Student: The target is a DUF87 domain-containing protein, with this sequence: MFRASDLLGKRILLVGDVGSGKTILTLNIVNKFIELGFGSEITILDFAPISIYHSGRRVGGKLIEYSFHQNLVKRYVDVDTYPPRILGKCRDEVLMYAKINRCRCESALKDFIDNPSNILIINDVSIYYHIGDLGLIVDALKLCKTFIGNAYFNGFIEDKFSTGISINEREMTKFLMNLMDLTINLNLQSLRLI

The starting binder is a nanobody, with this sequence: DVQLVESGGGLVQAGGSLRLSCAASGFTFSSYNMYWGRQAPGKGREWVSGINTNGSFTYYASSVKGRFTISRDNAKNTLYLQMNNLKPEDTALYYCATRDEDEETLVIGPWYWGQGTQVTVSS

The two are predicted to dock like this:
């Protein structure tokens, strides 16, 4: 167990497979920050696609699917994205979805950089870098005092068409972990907030 | 003991080029991701670029993307930064860095930094 206040001023990444609880833990941290009086300093970039059912498992999921009260934060940005490895029916379609996601997430990151806040939350940061590098995430991290992000890592979703996005995602997540003060692997453990 | 020694800095006019080198010793260089960072006078450190163990994946800060190229030579235990089209805002102390990481447990070790090499870009 740990206190949400201990995460203030730090860069935190939550990683895990679908169903590991990374989105729910992210939401619980946000709710604790609001309870502590920081709601007006929170920008949330929600990169996650809307949840879908795949191979007996729920994949994706936006914070608003979990009864999130977006009017209690400074800004909530719902970025319309796709799960490329699930929806793509061929290599070109998978890459098309990943490119659309990159462009839309990059626009949200640019808007944050132009009007930053002290607390940045990104729900499913890995959607951004299925293709390309960490890009504007590095710039956004410089402009906030607290970062909470989550990312898909060591999970079940297969790259059926050998697109390379799963390898790119893993390598960019590893780079991102090295920029963090703390990385929590939810495949290995459950954590509770106090 | 981990040692990282940067070289290749200097004074250059805007629009010019420099190539930085970082000689690494005291660890298995080919097993570690490597990074370039910089610190301008009176400012905090910022990350510039990173490269994975075999060089197949890289990233760049947006301010240098398209102008800077990170590379590594694992046979020579050397990290490089090719800097083209230099601008006065690139003036900084440039340092290489690495960080130990256990992928299985995600235990992240301390950063190891070089002492840096000065790059000064005149207008």
């Amino acid at each position: 167990m740990f206190r949400a206040s201990d995460l203030l001023g730090k860069r935190i990444l939550l990683v895990g497979d679908v169903g590991s609880g990374k989105t729910i833990l992210t939401l619980n941290i946000v709710n604790k920050f609001i309870e502590l009086g920081f709601g007006s300093e929170i920008t949330i970039l929600d990169f996650a696609p809307i949840s879908i059912y795949h191979s007996g498992r729920r994949v994706g999921g936006k914070l608003i699917e979990y009864s999130f009260h977006q009017n209690l934060v400074k800004r909530y940005v719902d970025v319309d994205t796709y799960p490329p490895r699930i929806l793509g029916k061929c290599r070109d379609e998978v890459l098309m979805y990943a490119k659309i996601n990159r462009c839309r997430c990059e626009s949200a990151l640019k808007d944050f950089i132009d009007n930053p806040s002290n607390i940045l939350i990104i729900n499913d940061v890995s959607i951004y870098y299925h293709i390309g590098d960490l890009g504007l995430i590095v710039d956004a991290l410089k402009l906030c005092k607290t970062f909470i992000g989550n990312a898909y890592f060591n999970g079940f979703i297969e790259d059926k068409f050998s697109t390379g996005i799963s390898i790119n995602e893993r390598e960019m997540t590893k780079f991102l972990m090295n920029l963090m003060d703390l990385t929590i692997n939810l495949n290995l453990q459950s954590l509770r907030l106090i | 003991d981990v040692q990282l020694v940067e070289s290749g800095g200097g004074l250059v006019q805007a629009g010019g080029s420099l190539r930085l080198s970082c000689a690494a010793s005291g660890f298995t260089f080919s097993s570690y991701n490597m990074y370039w960072g910089r610190q301008a006078p009176g400012k905090g450190r910022e990350w510039v670029s990173g490269i994975n163990t075999n060089g197949s994946f890289t990233y760049y800060a947006s301010s240098v993307k398209g102008r800077f190229t990170i590379s590594r030579d694992n046979a020579k235990n050397t990290l490089y930064l090719q800097m083209n089209n230099l601008k006065p805002e690139d003036t900084a102390l440039y340092y290489c860095a690495t960080r130990d990481e256990d992928e299985e447990t995600l235990v992240i070790g301390p950063w190891y930094w070089g002492q840096g090499t000065q790059v000064t870009v005149s207008s």

Where do they meet?

Tutor: All the structures and outcomes here are computed, and none is measured. Numbering runs sequentially along each chain, without an antibody scheme. The site is mostly helical, covering the target's stretches from Asp133 to Lys142 and Ile167 to Met180, plus a strand around Asn185. All three CDR loops of the binder make contact, as does its framework. Each variant is compared with the best design so far, the parent.

Student: What does N54D do? The binder's Asn54, in CDR2, has no steady contact with the target.

Tutor: It is predicted to be harmless, with no real gain, so the parent stays. Asp54 finds no lasting partner either, and its charge probably lies too far away to matter.

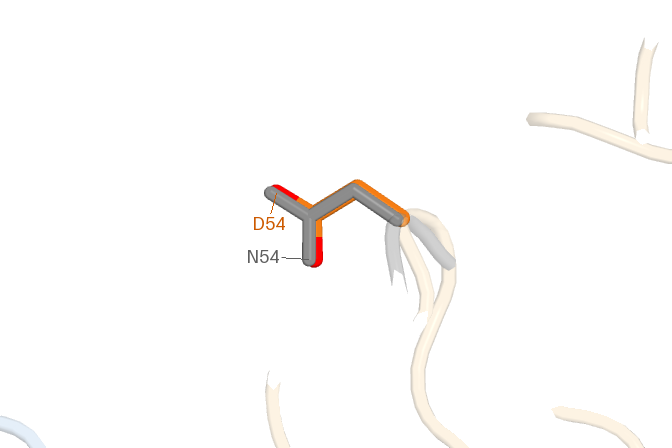
Close-up of N54D, with the old side chain gray and the new one orange; target residues, blue in other close-ups, are too distant to be drawn. Only one of the repeated predictions is pictured each time, with dashes for its possible hydrogen bonds; the text counts only contacts that most of the models share.

Student: What about Y59I with L106F? Tyr59 in CDR2 rests against the target's Asp133, Leu134, Val138 and Phe175, and Leu106 in CDR3 against its Phe153, Met177 and Asn185.

Tutor: The pair comes out about level in the prediction and is not kept. Ile59 meets the target's Met172 and Phe175, Phe106 meets its Met177, Thr183 and Asn185, and the binder's Trp47 picks up target Val138. The new packing may simply replace the old, though the swaps could also offset each other.

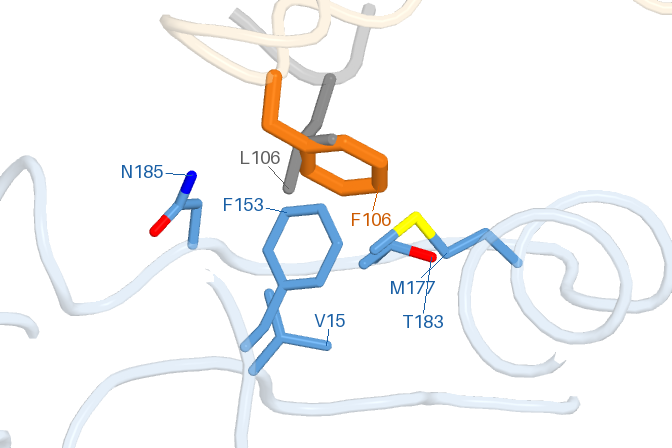
L106F beside the target's Val15, Phe153, Met177, Thr183 and Asn185.

Student: And L106G, which takes away the leucine lying against the target's Phe153, Met177 and Asn185?

Tutor: That is a predicted gain, and the variant becomes the parent. Gly106 only grazes the target's Thr183 and Asn185, while the binder's Ile108 now packs against Thr183. Glycine is small and allows unusual backbone angles, so it may let CDR3 settle more comfortably beside the strand.

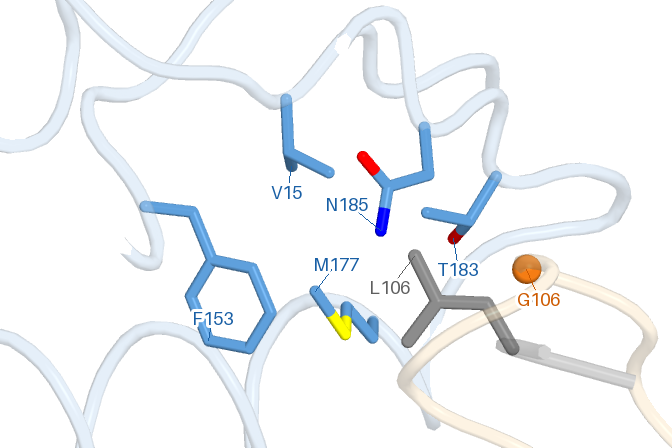
L106G with the target's Val15, Phe153, Met177, Thr183 and Asn185.

Student: How do Y35A and I51F fare together? Tyr35 in CDR1 packs against the target's Phe175 and Asn178 and hydrogen-bonds to the latter. Ile51 in CDR2 just brushes Phe175.

Tutor: They bring a large predicted loss and are dropped. The binder can no longer be placed with confidence, so there are no new contacts to interpret. Losing the tyrosine's ring and hydroxyl is a plausible cause, but the bulkier Phe51 could also disturb the nanobody, and this variant cannot separate the two.

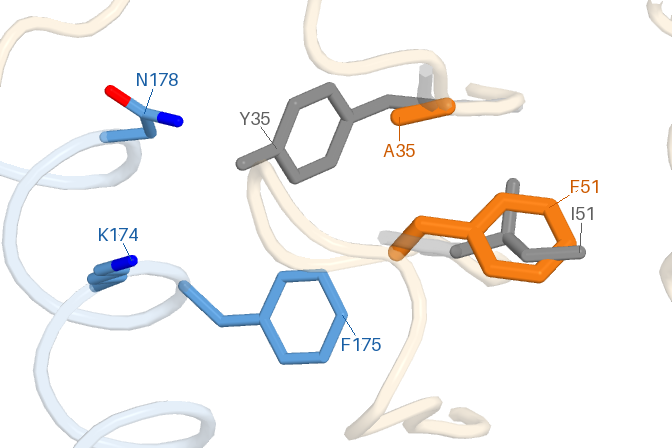
Y35A and I51F, laid onto the earlier design's pose, with the target's Lys174, Phe175 and Asn178.

Student: Arg99 in CDR3 hydrogen-bonds to the backbone of the target's Asn178 and Met180. What happens with R99K?

Tutor: It comes out behind in the prediction, so arginine stays. Lys99 bonds to target Asn178 but not Met180, and the backbone hydrogen bond from the binder's Tyr60 to target Asp133 disappears. Lysine keeps the charge, but its single amino group probably cannot bridge backbone carbonyls as arginine's broad guanidinium does.

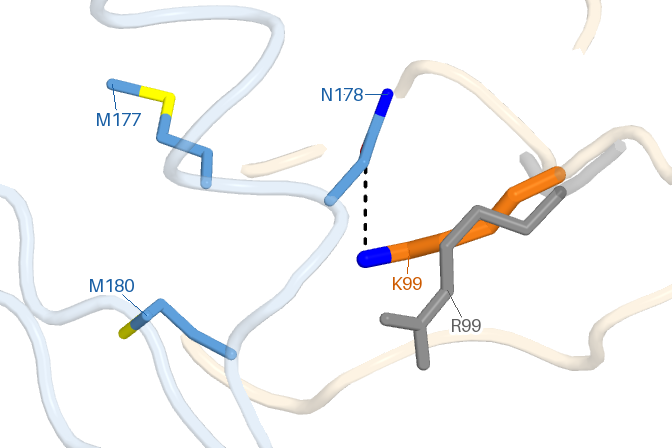
R99K near the target's Met177, Asn178 and Met180.

Student: What of Y35R, replacing the tyrosine that lies against the target's Phe175 and bonds to its Asn178?

Tutor: The swap is predicted to be very harmful and is not kept. No reliable pose emerges. Arginine can donate hydrogen bonds, but a flexible, charged chain seems a poor substitute for an aromatic ring here. This time the effect belongs to position 35 alone.

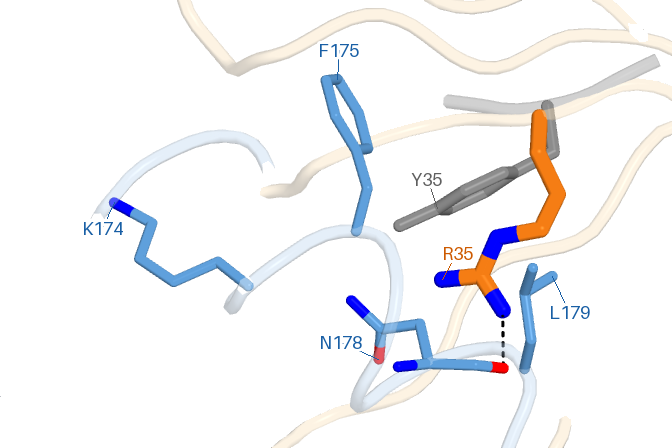
Y35R with the target's Lys174, Phe175, Asn178 and Leu179.

Student: And T58A? Thr58 in CDR2 lightly touches the target's Asp133, Met172 and Phe175.

Tutor: It comes out ahead in the prediction, so the parent now carries both L106G and T58A. Ala58 makes the same faint contacts as the threonine, which leaves the gain unexplained.

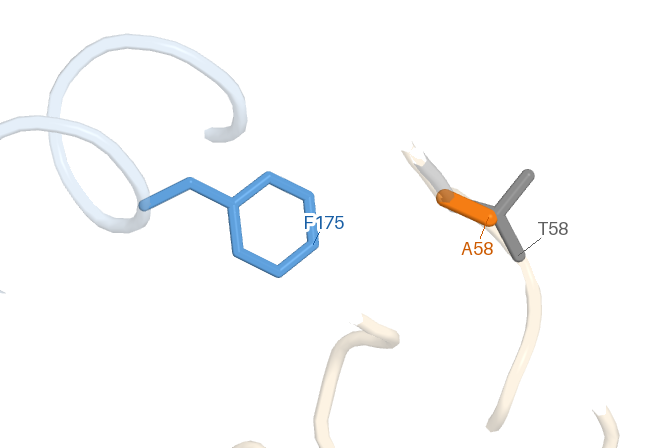
T58A beside the target's Phe175.

Student: Its neighbour Phe57 packs against the target's Ile167, Asn168, Glu171 and Met172. How does F57G do?

Tutor: The predicted loss is large, and Phe57 stays. The variant has no trustworthy placement on the target. The ring covers a patch of helix that glycine would leave bare, which is the likely cause, though a looser CDR2 could contribute.

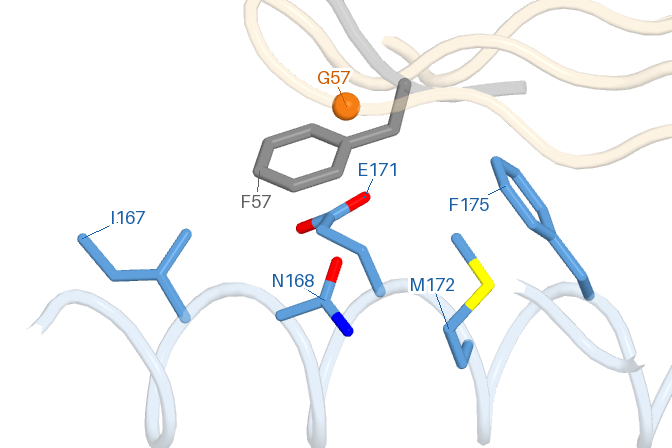
F57G with the target's Ile167, Asn168, Glu171, Met172 and Phe175.

Student: In this parent, Gly106 skims the target's Met177, Thr183 and Asn185. What does G106Y give?

Tutor: A predicted loss, so glycine remains. Tyr106 reaches the target's Ile184 and Gln189, and the binder's Ile108 adds packing against target Leu182. Making room for the ring may push the loop into a less favorable position, despite the new contacts.

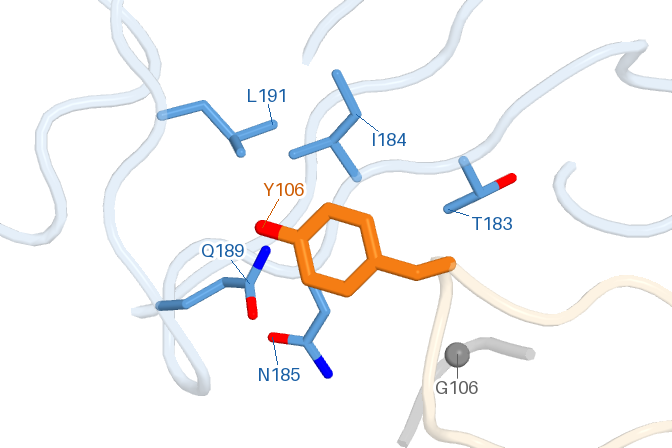
G106Y, with the old binder laid onto the new pose, near the target's Thr183, Ile184, Asn185, Gln189 and Leu191.

Student: How about T105W? Thr105 in CDR3 makes only glancing contact with the target's Asn185 and Leu188.

Tutor: It is predicted to be harmful and is set aside. Trp105 lies against target Gln189 and the binder's Ile108 against target Leu182, but framework Ser62 loses its backbone hydrogen bond to target Asp139. Bulk at this edge may shift the binder enough to strain another part of the interface.

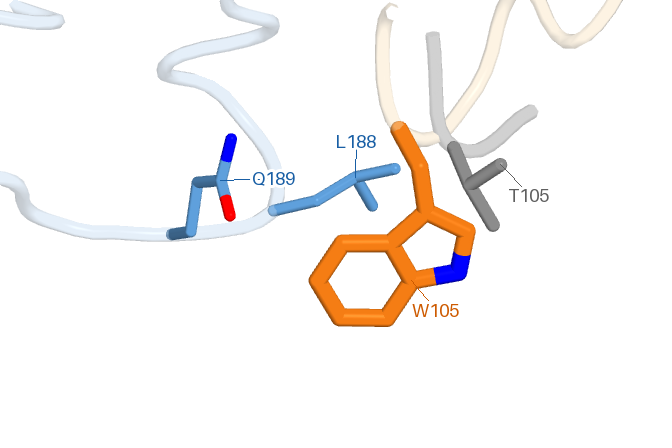
T105W beside the target's Leu188 and Gln189.

Student: What does R99S do, given the arginine's bonds to the target backbone at Asn178 and Met180?

Tutor: It comes out far behind in the prediction, leaving the parent unchanged. The pose becomes too uncertain to read. Serine can form hydrogen bonds, but is probably much too short to reach those backbone groups.

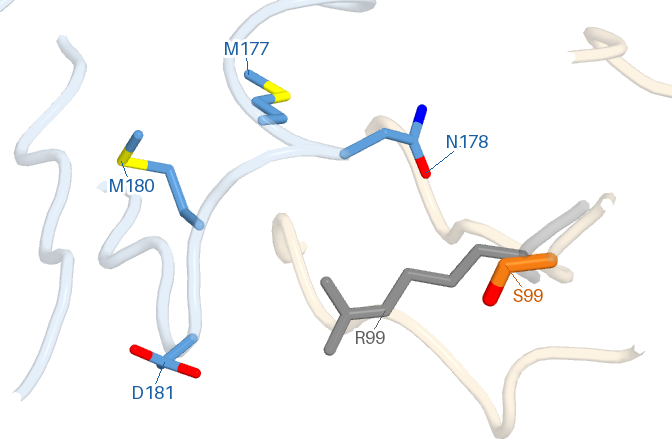
R99S with the target's Met177, Asn178, Met180 and Asp181.

Student: And R99L with E101Y? Arg99 makes those same backbone bonds, while Glu101, also in CDR3, packs against and hydrogen-bonds to target Asn178.

Tutor: Together they are a large predicted loss, and neither is kept. No dependable complex is modelled. Leucine's side chain cannot make the arginine's hydrogen bonds, which could be reason enough, but the part played by Tyr101 is unknown.

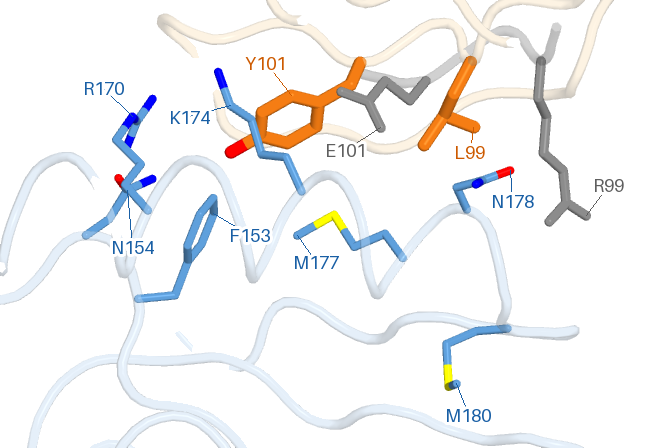
R99L and E101Y with the target's Phe153, Asn154, Arg170, Lys174, Met177, Asn178 and Met180.

Student: G106L puts leucine back where glycine grazes the target's Met177, Thr183 and Asn185. How does that go?

Tutor: The variant comes out behind in the prediction, and Gly106 stays. Leu106 packs against target Asn185, while the binder's Glu103 loses a salt bridge to target Arg170. Glycine is thus favored over leucine with either threonine or alanine at 58, suggesting that the loop benefits from room or flexibility here.

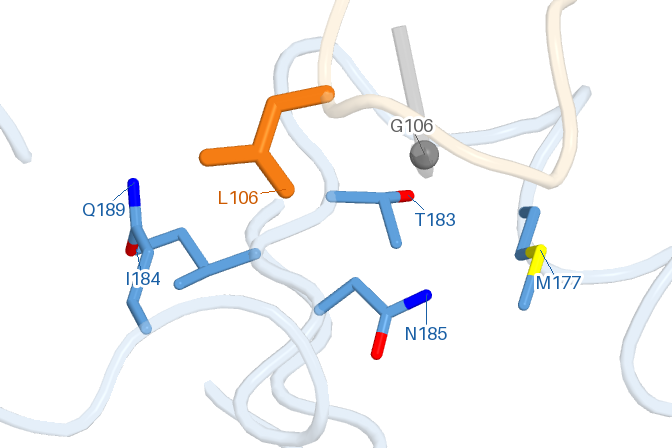
G106L near the target's Met177, Thr183, Ile184, Asn185 and Gln189.

Student: What about R99F, putting a ring in place of the arginine that bonds to the target's Asn178 and Met180?

Tutor: It is predicted to be very harmful, so the parent stands. The binder has no convincing pose. Phenylalanine offers size and flatness but no side-chain donors, so bulk alone apparently does not satisfy this polar spot.

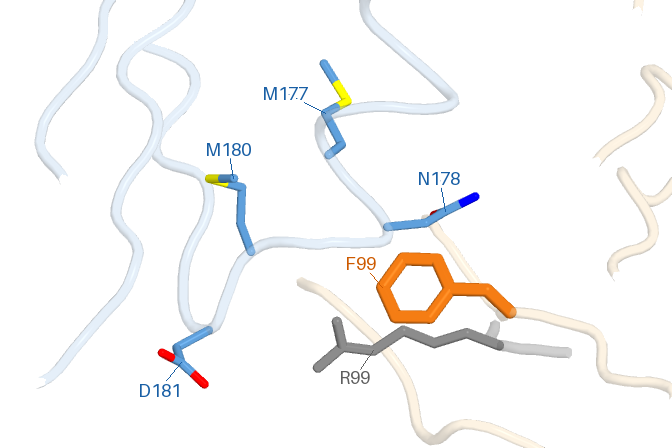
R99F beside the target's Met177, Asn178, Met180 and Asp181.

Student: And R99N, with an amide replacing the group that makes those two backbone bonds?

Tutor: That is a large predicted loss too, and it is dropped. Again the placement is unreliable. Asparagine has a donor but is short and neutral. Since lysine costs the least of the replacements here, reach and positive charge probably both count.

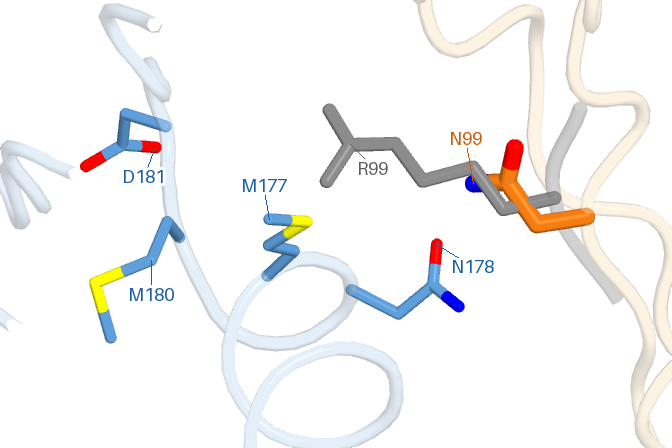
R99N with the target's Met177, Asn178, Met180 and Asp181.

Student: How do E101L and I108V fare together in CDR3? Glu101 touches and hydrogen-bonds to target Asn178, and Ile108 rests on target Thr183.

Tutor: They come out far ahead in the prediction, and both are kept. Leu101 packs against the target's Lys174, Met177 and Asn178, while Val108 only brushes its Met177, Asn178, Met180 and Asp181. The binder's Arg99 adds packing against Asn178, although its Glu103 loses the salt bridge to target Arg170. Leucine may suit the greasy surface of a methionine and a lysine's stem better than glutamate does, but neither swap appears alone, so the credit belongs to the pair.

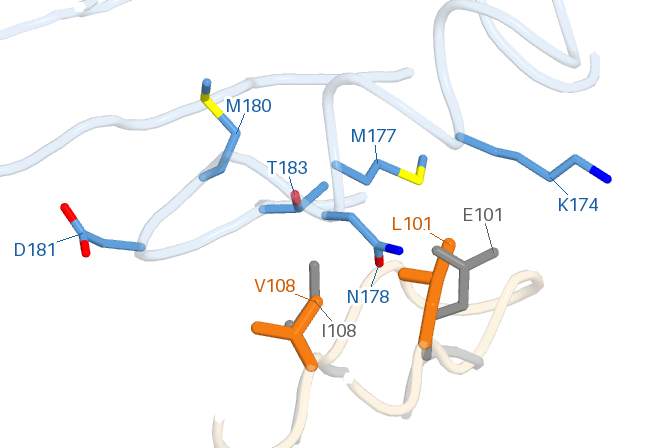
E101L and I108V with the target's Lys174, Met177, Asn178, Met180, Asp181 and Thr183.

Student: Which design is best overall?

Tutor: The one carrying T58A, E101L, L106G and I108V, a large predicted gain over the start, with a confidently modelled interface. Its sequence is: DVQLVESGGGLVQAGGSLRLSCAASGFTFSSYNMYWGRQAPGKGREWVSGINTNGSFAYYASSVKGRFTISRDNAKNTLYLQMNNLKPEDTALYYCATRDLDEETGVVGPWYWGQGTQVTVSS

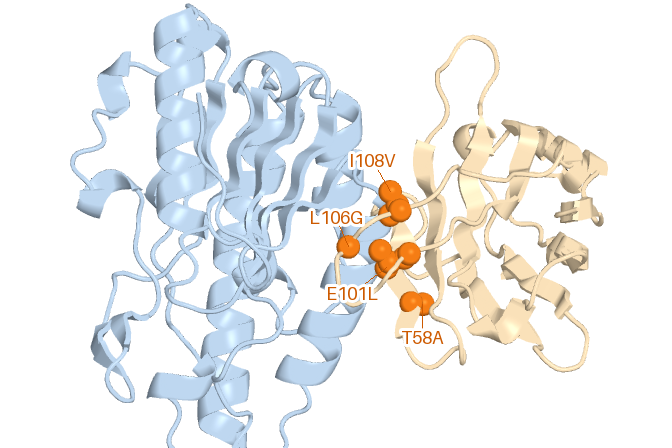
The whole final complex, with the target pale blue, the binder pale orange and the side chains that differ from the start as orange spheres.

Student: So what does this target want from a binder?

Tutor: The predictions favor aromatic side chains against the target's helix from Ile167 to Leu179, notably the binder's Tyr35 and Phe57, and an arginine at 99 to bridge the target backbone at Asn178 and Met180. Binder position 59 seems more tolerant, though its only swap comes in a pair. Around this core, the binder's Glu46, Lys65 and Glu103 form modelled salt bridges with the target's Lys142, Asp133 and Lys174, respectively, but no variant changes those residues.

The predictions also favor alanine at binder position 58, glycine at 106, and leucine at 101 together with valine at 108. They argue against replacing Arg99, even with lysine, against removing the rings at 35 and 57, and against adding bulk at 105 or 106.